# Fitting a minibinder to D-aminoacyl-tRNA deacylase

The binder covered a surface of D-aminoacyl-tRNA deacylase made up of an exposed strand edge, a neighbouring hydrophobic patch and the C-terminal tail, with a lysine-bearing helix alongside. All structures and changes in binding described here were computed, and none was measured.

Target sequence: MRAVVQKVKKSSVKVDGKVVGQIGKGINALIGITEGDTLEDIEYLKNKILNLRIFEDEEGKLNKSLKDVNGELLVISQFTLYGDCRRGRRPSFIEALSGDKSEKIYNDFVDLCRKEVPNVQTGVFGAHMDVDIQNDGPVTLLIDSKKVF

Starting binder, 71 residues: GRKYTREERLENAIEFAKFLALEMLKQQGAKTLTQEVIVDLDDDDDDEDLEHRRISASEDESPDQAKVERV

A model of the two together, with the target as the first chain:
């Protein structure tokens, strides 16, 4: 299971021209799911994302987590996080999981986040989504529960 | 699955970051993109292990041609 984590001043997601999720100060998390992802992978990413010290303290140092600043979370499904470019200019998504199994893992991840973060917003799983990200920093983190990276 | 060394994990993350930079370029319609990326190399029971890189990409380049700098 992979995450691309971006610290934001604000972020939103549109489907068919309508905003379906919107946050202020917090994290935009792009989530990719692969075959063999389990509750262990879900819990790993949840704990990392919620506890990463990427927010500034009063001295301007990155010492605060999302929860310490009462930040919001926007969770977006992104199968391209398992893209493989090694064989050409076009990515291959062979390692990406799709369909009902992937949706269940995604929903389980969101549900676990909602137990600890008061405002968790989402897109629409499997839809074409227009994501607006106002990165604050910029701060972008790459996390892999399988330790490929 | 195979266990990767810290160095291999960093290399794999940098190649992934180059791919992401080009996808973000295409989505934004931009000619160039520069992004600071943090790689979480944490392993079980260790303190935080974070590596910082600056990725610079251009619309006319492949992921392999993106430039990487220490920050």
């Amino acid at each position: 299971m992979r995450a691309v984590v971006q610290k934001v001043k604000k972020s939103s997601v549109k489907v068919d021209g309508k905003v379906v999720g919107q946050i202020g100060k917090g994290i935009n998390a792009l989530i990719g799911i692969t075959e063999g992802d389990t509750l262990e992978d879900i819990e790993y990413l949840k704990n990392k994302i919620l506890n990463l010290r990427i927010f500034e303290d009063e001295e301007g140092k990155l010492n605060k987590s999302l929860k310490d600043v009462n930040g919001e979370l926007l969770v977006i499904s992104q199968f391209t996080l398992y893209g493989d470019c090694r064989r050409g200019r076009r990515p291959s998504f062979i390692e990406a999981l799709s369909g009902d199994k992937s949706e269940k893992i995604y929903n389980d991840f969101v549900d676990l986040c909602r137990k600890e973060v008061p405002n968790v917003q989402t897109g629409v799983f499997g839809a074409h989504m227009d994501v607006d990200i106002q990165n604050d920093g910029p701060v972008t983190l790459l996390i892999d529960s399988k330790k490929v990276f | 699955g195979r266990k990767y060394t810290r160095e291999e994990r960093l290399e794999n993350a940098i190649e992934f970051a180059k791919f992401l930079a080009l996808e973000m370029l295409k989505q934004q319609g931009a000619k160039t993109l520069t992004q600071e990326v943090i790689v979480d190399l944490d392993d079980d029971d260790d303190d935080e292990d974070l590596e910082h890189r600056r990725i610079s990409a251009s619309e006319d380049e492949s992921p392999d041609q993106a430039k990487v700098e220490r920050v």

The binder's first helix lay against target V4, L81, L142 and F149. Its first strand paired with target T140 and L142, then led into an acidic loop near target K48. Each round, a script mutated the parent, meaning the best design so far. Mutations always refer to the binder.

## Round 1: I38L + V39L

Basically, I38L + V39L pushed predicted binding far downward. Binder I38 had made backbone hydrogen bonds with target T140 and L142 and packed against L141, while binder V39 only grazed L142. The variant could not be placed reliably. Losing two strand-favouring, beta-branched residues may have weakened the pairing.

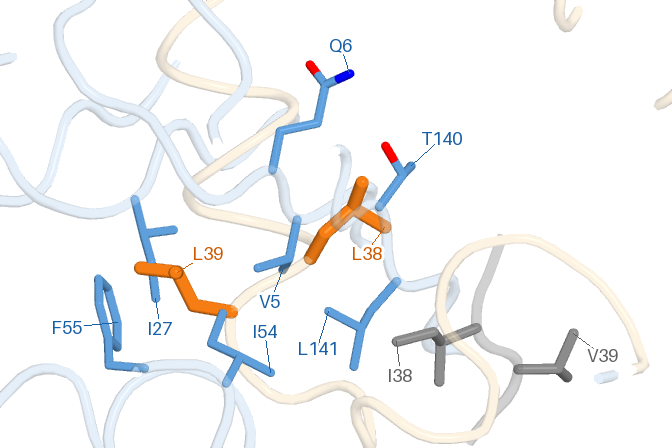
I38L + V39L overlaid on the parent's pose near target T140 and L141, with old side chains gray, new ones orange and target residues blue. Dashes in these pictures mark polar contacts in a single prediction; the description keeps to bonds found in a majority of the models.

## Round 2: V37E

With V37E in place, the binder was predicted to badly underperform the parent. Valine had rested against target L142, and glutamate left no convincing complex. Putting a charge against that hydrophobic side chain probably carried a desolvation cost.

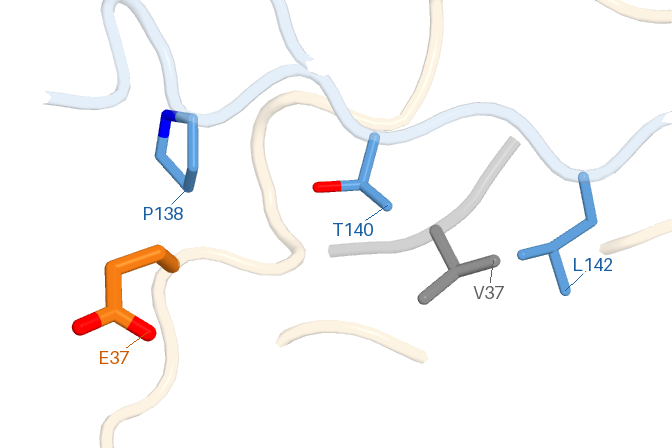
V37E overlaid on the parent's pose beside target P138, T140 and L142.

## Round 3: R9W

Carrying R9W, the modelled complex appeared far less stable than the parent's. The arginine, in the first helix, had hydrogen-bonded to the backbone of target K147 and F149 despite K147's like charge. No dependable pose remained, plausibly because tryptophan could not reproduce those bonds.

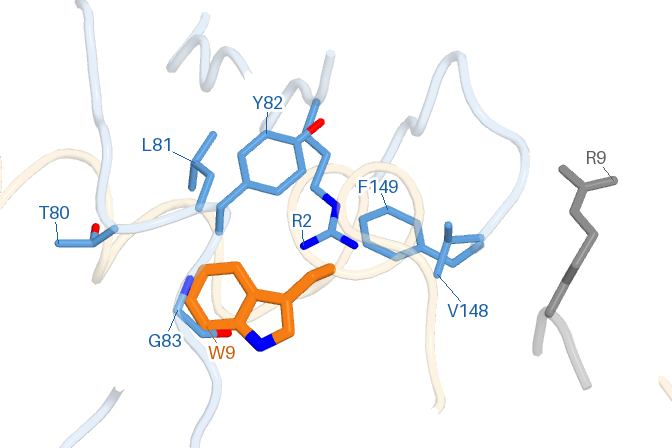
R9W overlaid on the parent's pose near target L81, V148 and F149.

## Round 4: A17V + F19L + I38T

A17V + F19L + I38T was flagged for a large predicted affinity loss. In the helix, binder A17 had brushed target L142 and binder F19 had packed against target C85 and P91. Binder I38 had covered target L141. With the binding mode now uncertain, crowding at 17 could not be distinguished from poorer packing at 19 or 38.

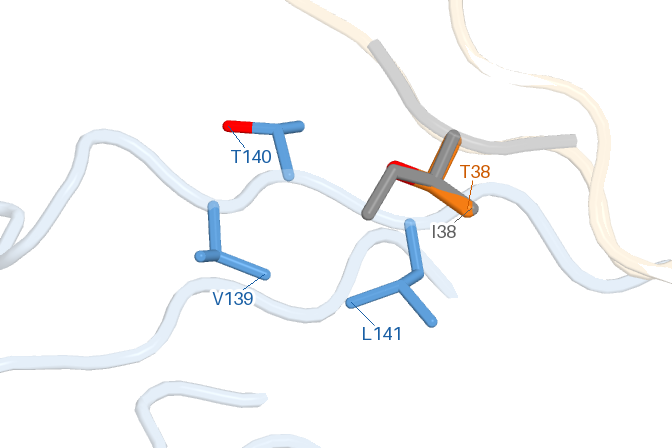
I38T beside target V139, T140 and L141.

## Round 5: E48L

Basically, E48L left predicted binding about where it was. Neither side chain at this loop position held a persistent target contact, which probably explained the indifference. The parent was kept.

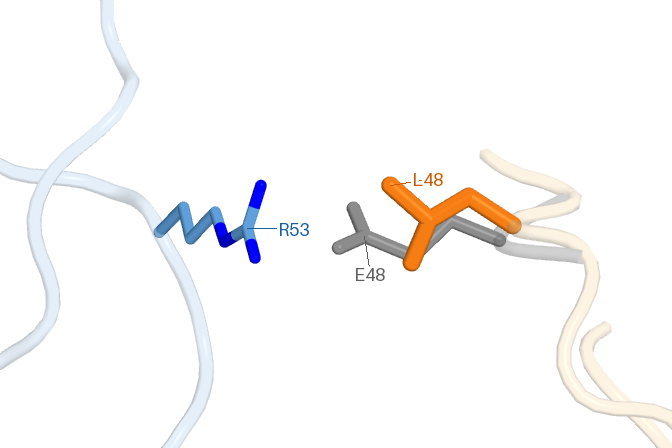
E48L near target R53.

## Round 6: D42A

With D42A in place, the binder was predicted to outperform the parent, and replaced it. The loop aspartate had formed a salt bridge with target K48 and a backbone hydrogen bond to K147. Alanine only skimmed those residues and target Y44.

However, binder E36, D43 and D44 gained backbone hydrogen bonds to target T140, K147 and K48, respectively, and binder R9 lost its close like-charge encounter with K147. Giving up one salt bridge apparently let the surrounding chain settle better.

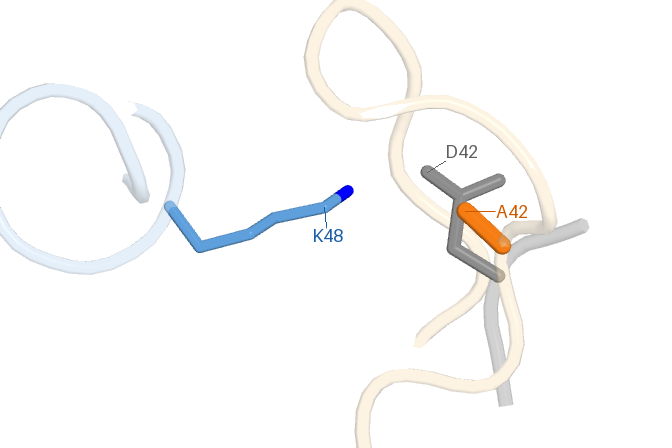
D42A beside target K48.

## Round 7: R9Y + V37T + E48Y

Carrying R9Y + V37T + E48Y, the modelled complex appeared much less stable than the parent's. The mutations removed binder R9's grip on the target tail and put a polar group against target L142. They also removed a salt bridge that binder E48 made with target R53 in this parent. Any of these could have contributed, and no trustworthy pose emerged.

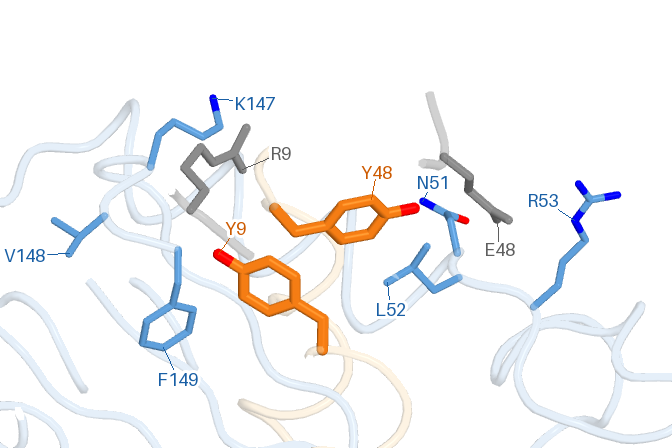
R9Y + E48Y overlaid on the parent's pose near target L52, R53, K147 and F149.

## Round 8: Q35M + D45G

Q35M + D45G was flagged as roughly neutral for predicted affinity and was not kept. Binder Q35, on the strand, lost its hydrogen bond to target T140. Position 45, in the loop, lost its hold on target Y44 and N47. The three backbone bonds gained with D42A also vanished, although binder A42 gained one to target K147 and binder N12 packed against target V148. These contacts seemed exchangeable.

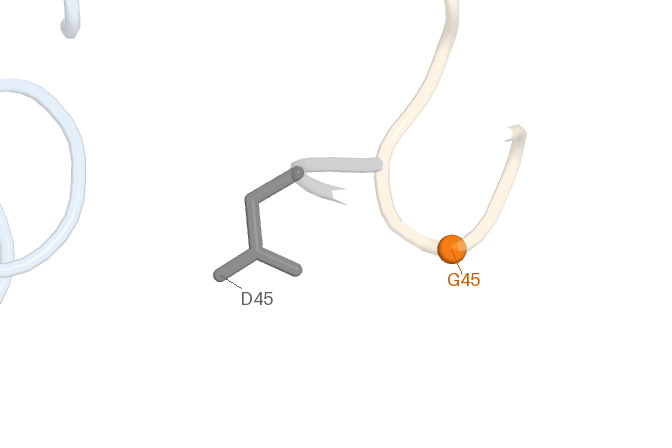
D45G, with the old binder overlaid on the new pose and no target residue near enough to draw.

## Round 9: F19W

Basically, F19W pushed predicted binding upward, giving a new parent. Phenylalanine had packed against target C85 and P91, whereas tryptophan kept only P91. The broader ring may have covered the surface better, but the contacts alone did not explain the gain.

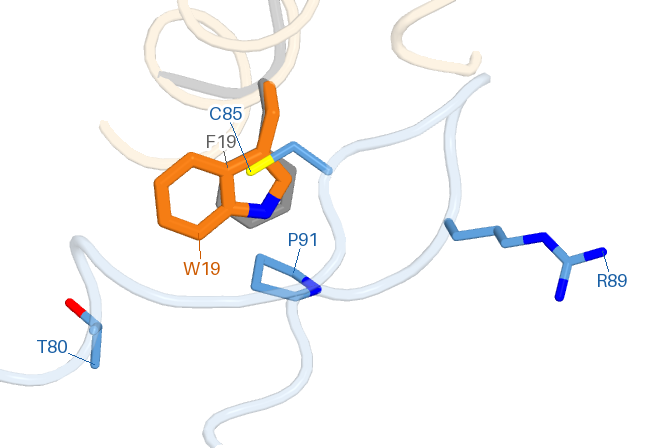
F19W among target T80, C85, R89 and P91.

## Round 10: T34I + L50Y

With T34I + L50Y in place, the binder was predicted to fall far short of the parent. Binder T34, on the first strand, had grazed target P138, and binder L50, on the second, had grazed target L52. The variant had no reliable placement, and such light contacts did not reveal why.

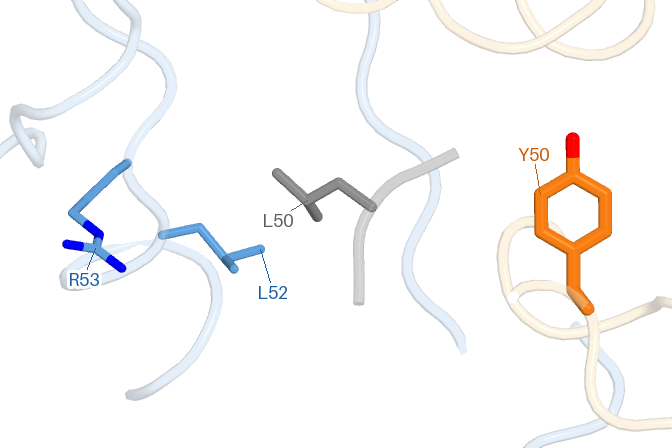
L50Y overlaid on the parent's pose beside target L52 and R53.

## Round 11: V39L + D44S + P63E

Carrying V39L + D44S + P63E, the modelled complex appeared far less stable than the parent's, with no settled pose. Binder V39 had lightly touched target L141 and L142, binder D44 had made a backbone hydrogen bond to target K48, and binder P63 had no lasting contact. V39L, shared with round 1, was a suspect but was never tested alone.

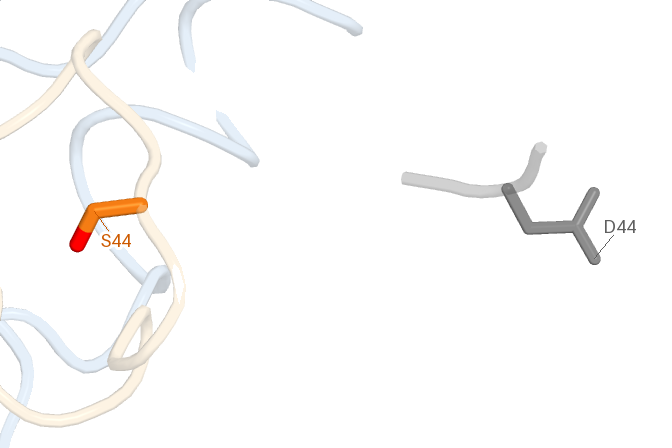
D44S overlaid on the parent's pose, with no target residue near enough to draw.

## Round 12: Q35M

Q35M was flagged as making little difference to predicted affinity, so the parent stayed. Methionine kept glutamine's packing against target T140 but gave up its hydrogen bond. As in round 8, that bond looked dispensable.

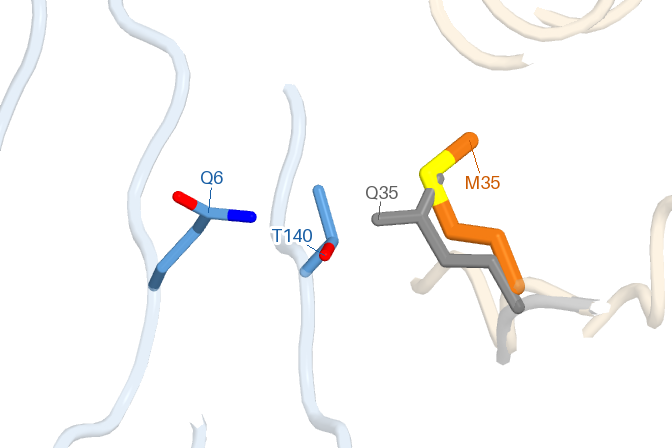
Q35M beside target Q6 and T140.

## Round 13: E36P

Basically, E36P pushed predicted binding sharply downward, leaving the pose unresolved. Binder E36 had made a backbone hydrogen bond with target T140. Proline lacks an amide hydrogen and restricts backbone angles, so it may have disrupted the way this particular parent paired its strand.

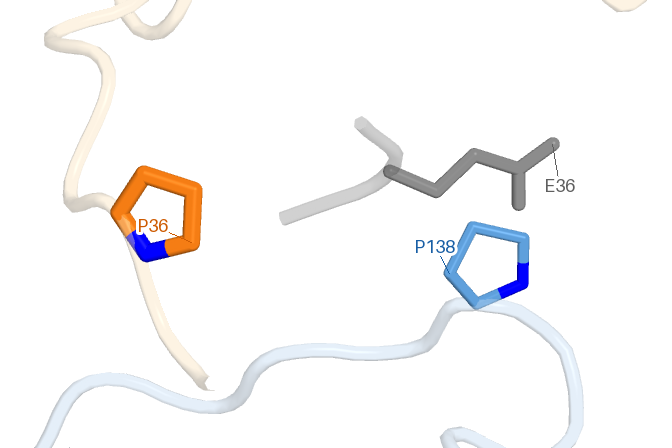
E36P overlaid on the parent's pose near target P138.

## Round 14: L50Y + R53V + E59I

With L50Y + R53V + E59I in place, the binder was predicted to outperform the parent, and all three were carried forward. Where leucine had grazed target L52, tyrosine packed against both L52 and L141. Binder positions 53, on the second strand, and 59, in a loop, had no stable target contact before or after. Binder D40 gained contacts with target Y44 and I143, while binder E36 lost its backbone bond to target T140.

The tyrosine's wider hydrophobic reach was a plausible contributor. It was not isolated, though, and round 10 had shown that it did not guarantee a gain.

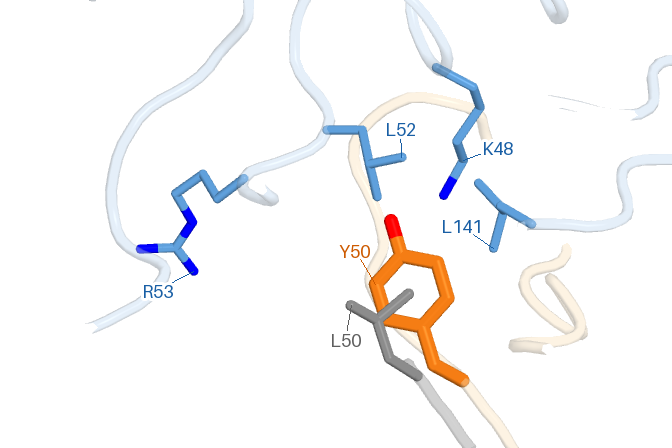
L50Y among target K48, L52, R53 and L141.

## Round 15: Y4F + I38V + A42I

Carrying Y4F + I38V + A42I, the modelled complex appeared much less stable than the parent's. Binder F4 still packed against target V148, binder V38 kept the strand contacts, and binder I42 gained a backbone bond to target K147. Elsewhere, binder D40 lost target I143, and binder D45 lost its Y44 packing and N47 hydrogen bond. The bulkier residue at 42 may have shifted the loop, but the contacts hardly accounted for so large a drop.

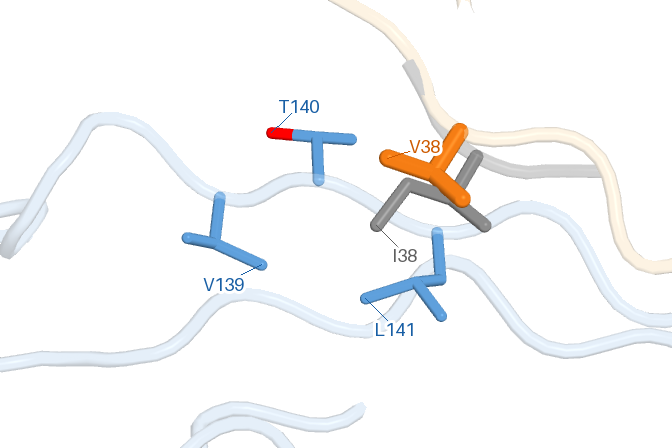
I38V beside target V139, T140 and L141.

## Round 16: F16T + D44E + E48K

F16T + D44E + E48K was flagged for a large predicted affinity loss. Binder F16 had reached from the helix to target V4, L81, C85, L142 and F149, whereas threonine reached only F149. Binder position 44 lost its light contacts, and the charge reversal at 48 removed the salt bridge to target R53. Emptying the hydrophobic patch was the likeliest cause, although the mutations were not separated.

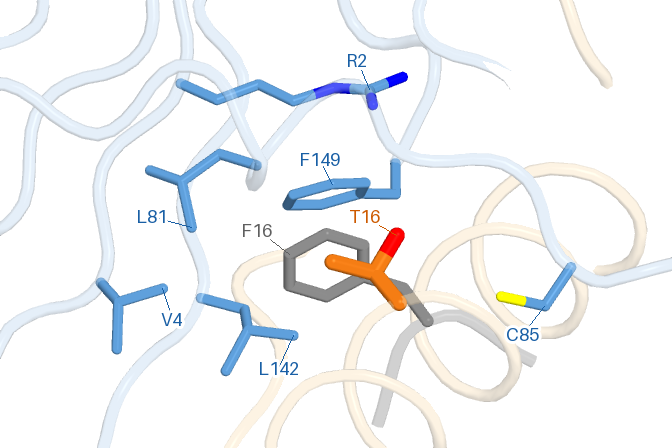
F16T among target V4, L81, C85, L142 and F149.

## Round 17: E36Y + I38T

Basically, E36Y + I38T pushed predicted binding downward. Binder position 36 still only brushed target T140, and binder T38 kept the backbone pairing and its contact with target L141. The contact between binder D40 and target I143 disappeared, as did the salt bridge from binder E48 to target R53. The smaller, more polar threonine may have covered L141 less well.

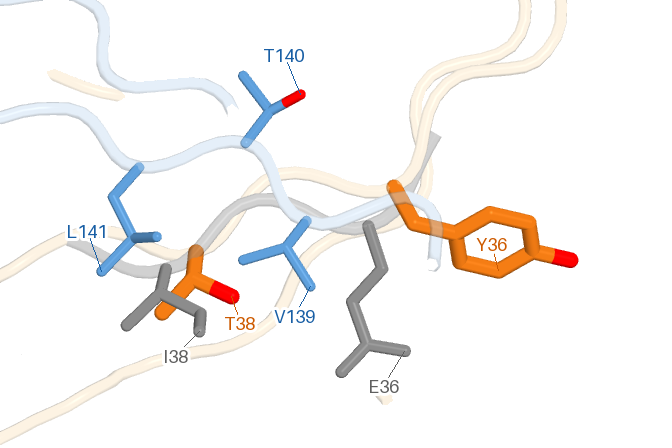
E36Y + I38T along target V139, T140 and L141.

## Round 18: E36P + D64P

With E36P + D64P in place, the binder was predicted to outperform the parent, and both were kept. Binder P36 packed against target P138, where glutamate had merely brushed T140. Loop position 64 made no sustained contact either way. Binder W19 gained packing against target L81, and binder A42 and D43 gained backbone bonds to target Y44 and K147, although binder D40 lost its Y44 bond.

Unlike in round 13, the parent had no backbone bond at 36 to lose, which may have made proline acceptable. A contribution from D64P could not be excluded.

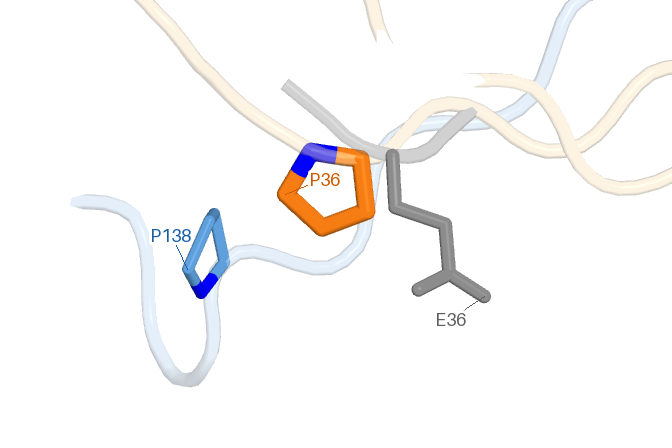
E36P beside target P138.

## The resulting design

The best design was the round 18 variant, carrying F19W + E36P + D42A + L50Y + R53V + E59I + D64P. It was predicted to bind far better than the starting binder, with a confidently modelled interface.

Final sequence: GRKYTREERLENAIEFAKWLALEMLKQQGAKTLTQPVIVDLADDDDDEDYEHVRISASIDESPPQAKVERV

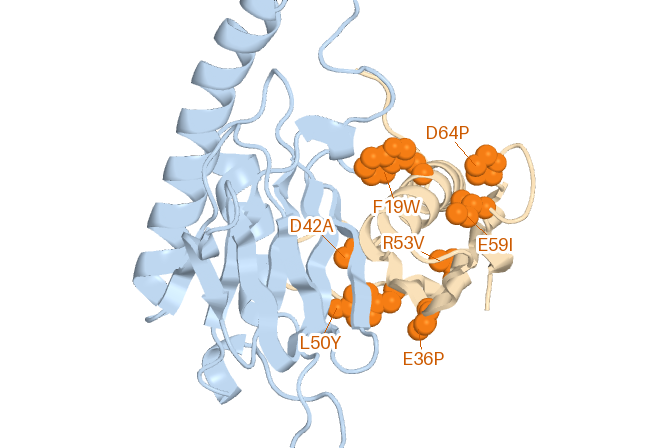
The whole final complex, with the target pale blue, the binder pale orange and side chains that differ from the start as orange spheres.

## What this target wants from a binder

The predictions favoured a binder strand paired with target T140 and L142 through the backbone of I38 and D40, with hydrophobic valine at 37 and isoleucine at 38. On the helix, they favoured aromatic F16 over target V4, L81, L142 and F149, tryptophan at 19 near target T80 and L81, and arginine at 9 to bond with the backbone of the target's tail.

In the loop, the favoured arrangement kept binder D40 against target K48 and binder E48 against target R53, with a small alanine at 42. Binder position 35 tolerated methionine. Tyrosine at 50 and proline at 36 were favoured only in particular combinations.

The predictions argued against a negative charge at 37 and aromatic replacements for R9. Less directly, since these came with other mutations, they also argued against shrinking F16, replacing I38 or putting leucine at 39.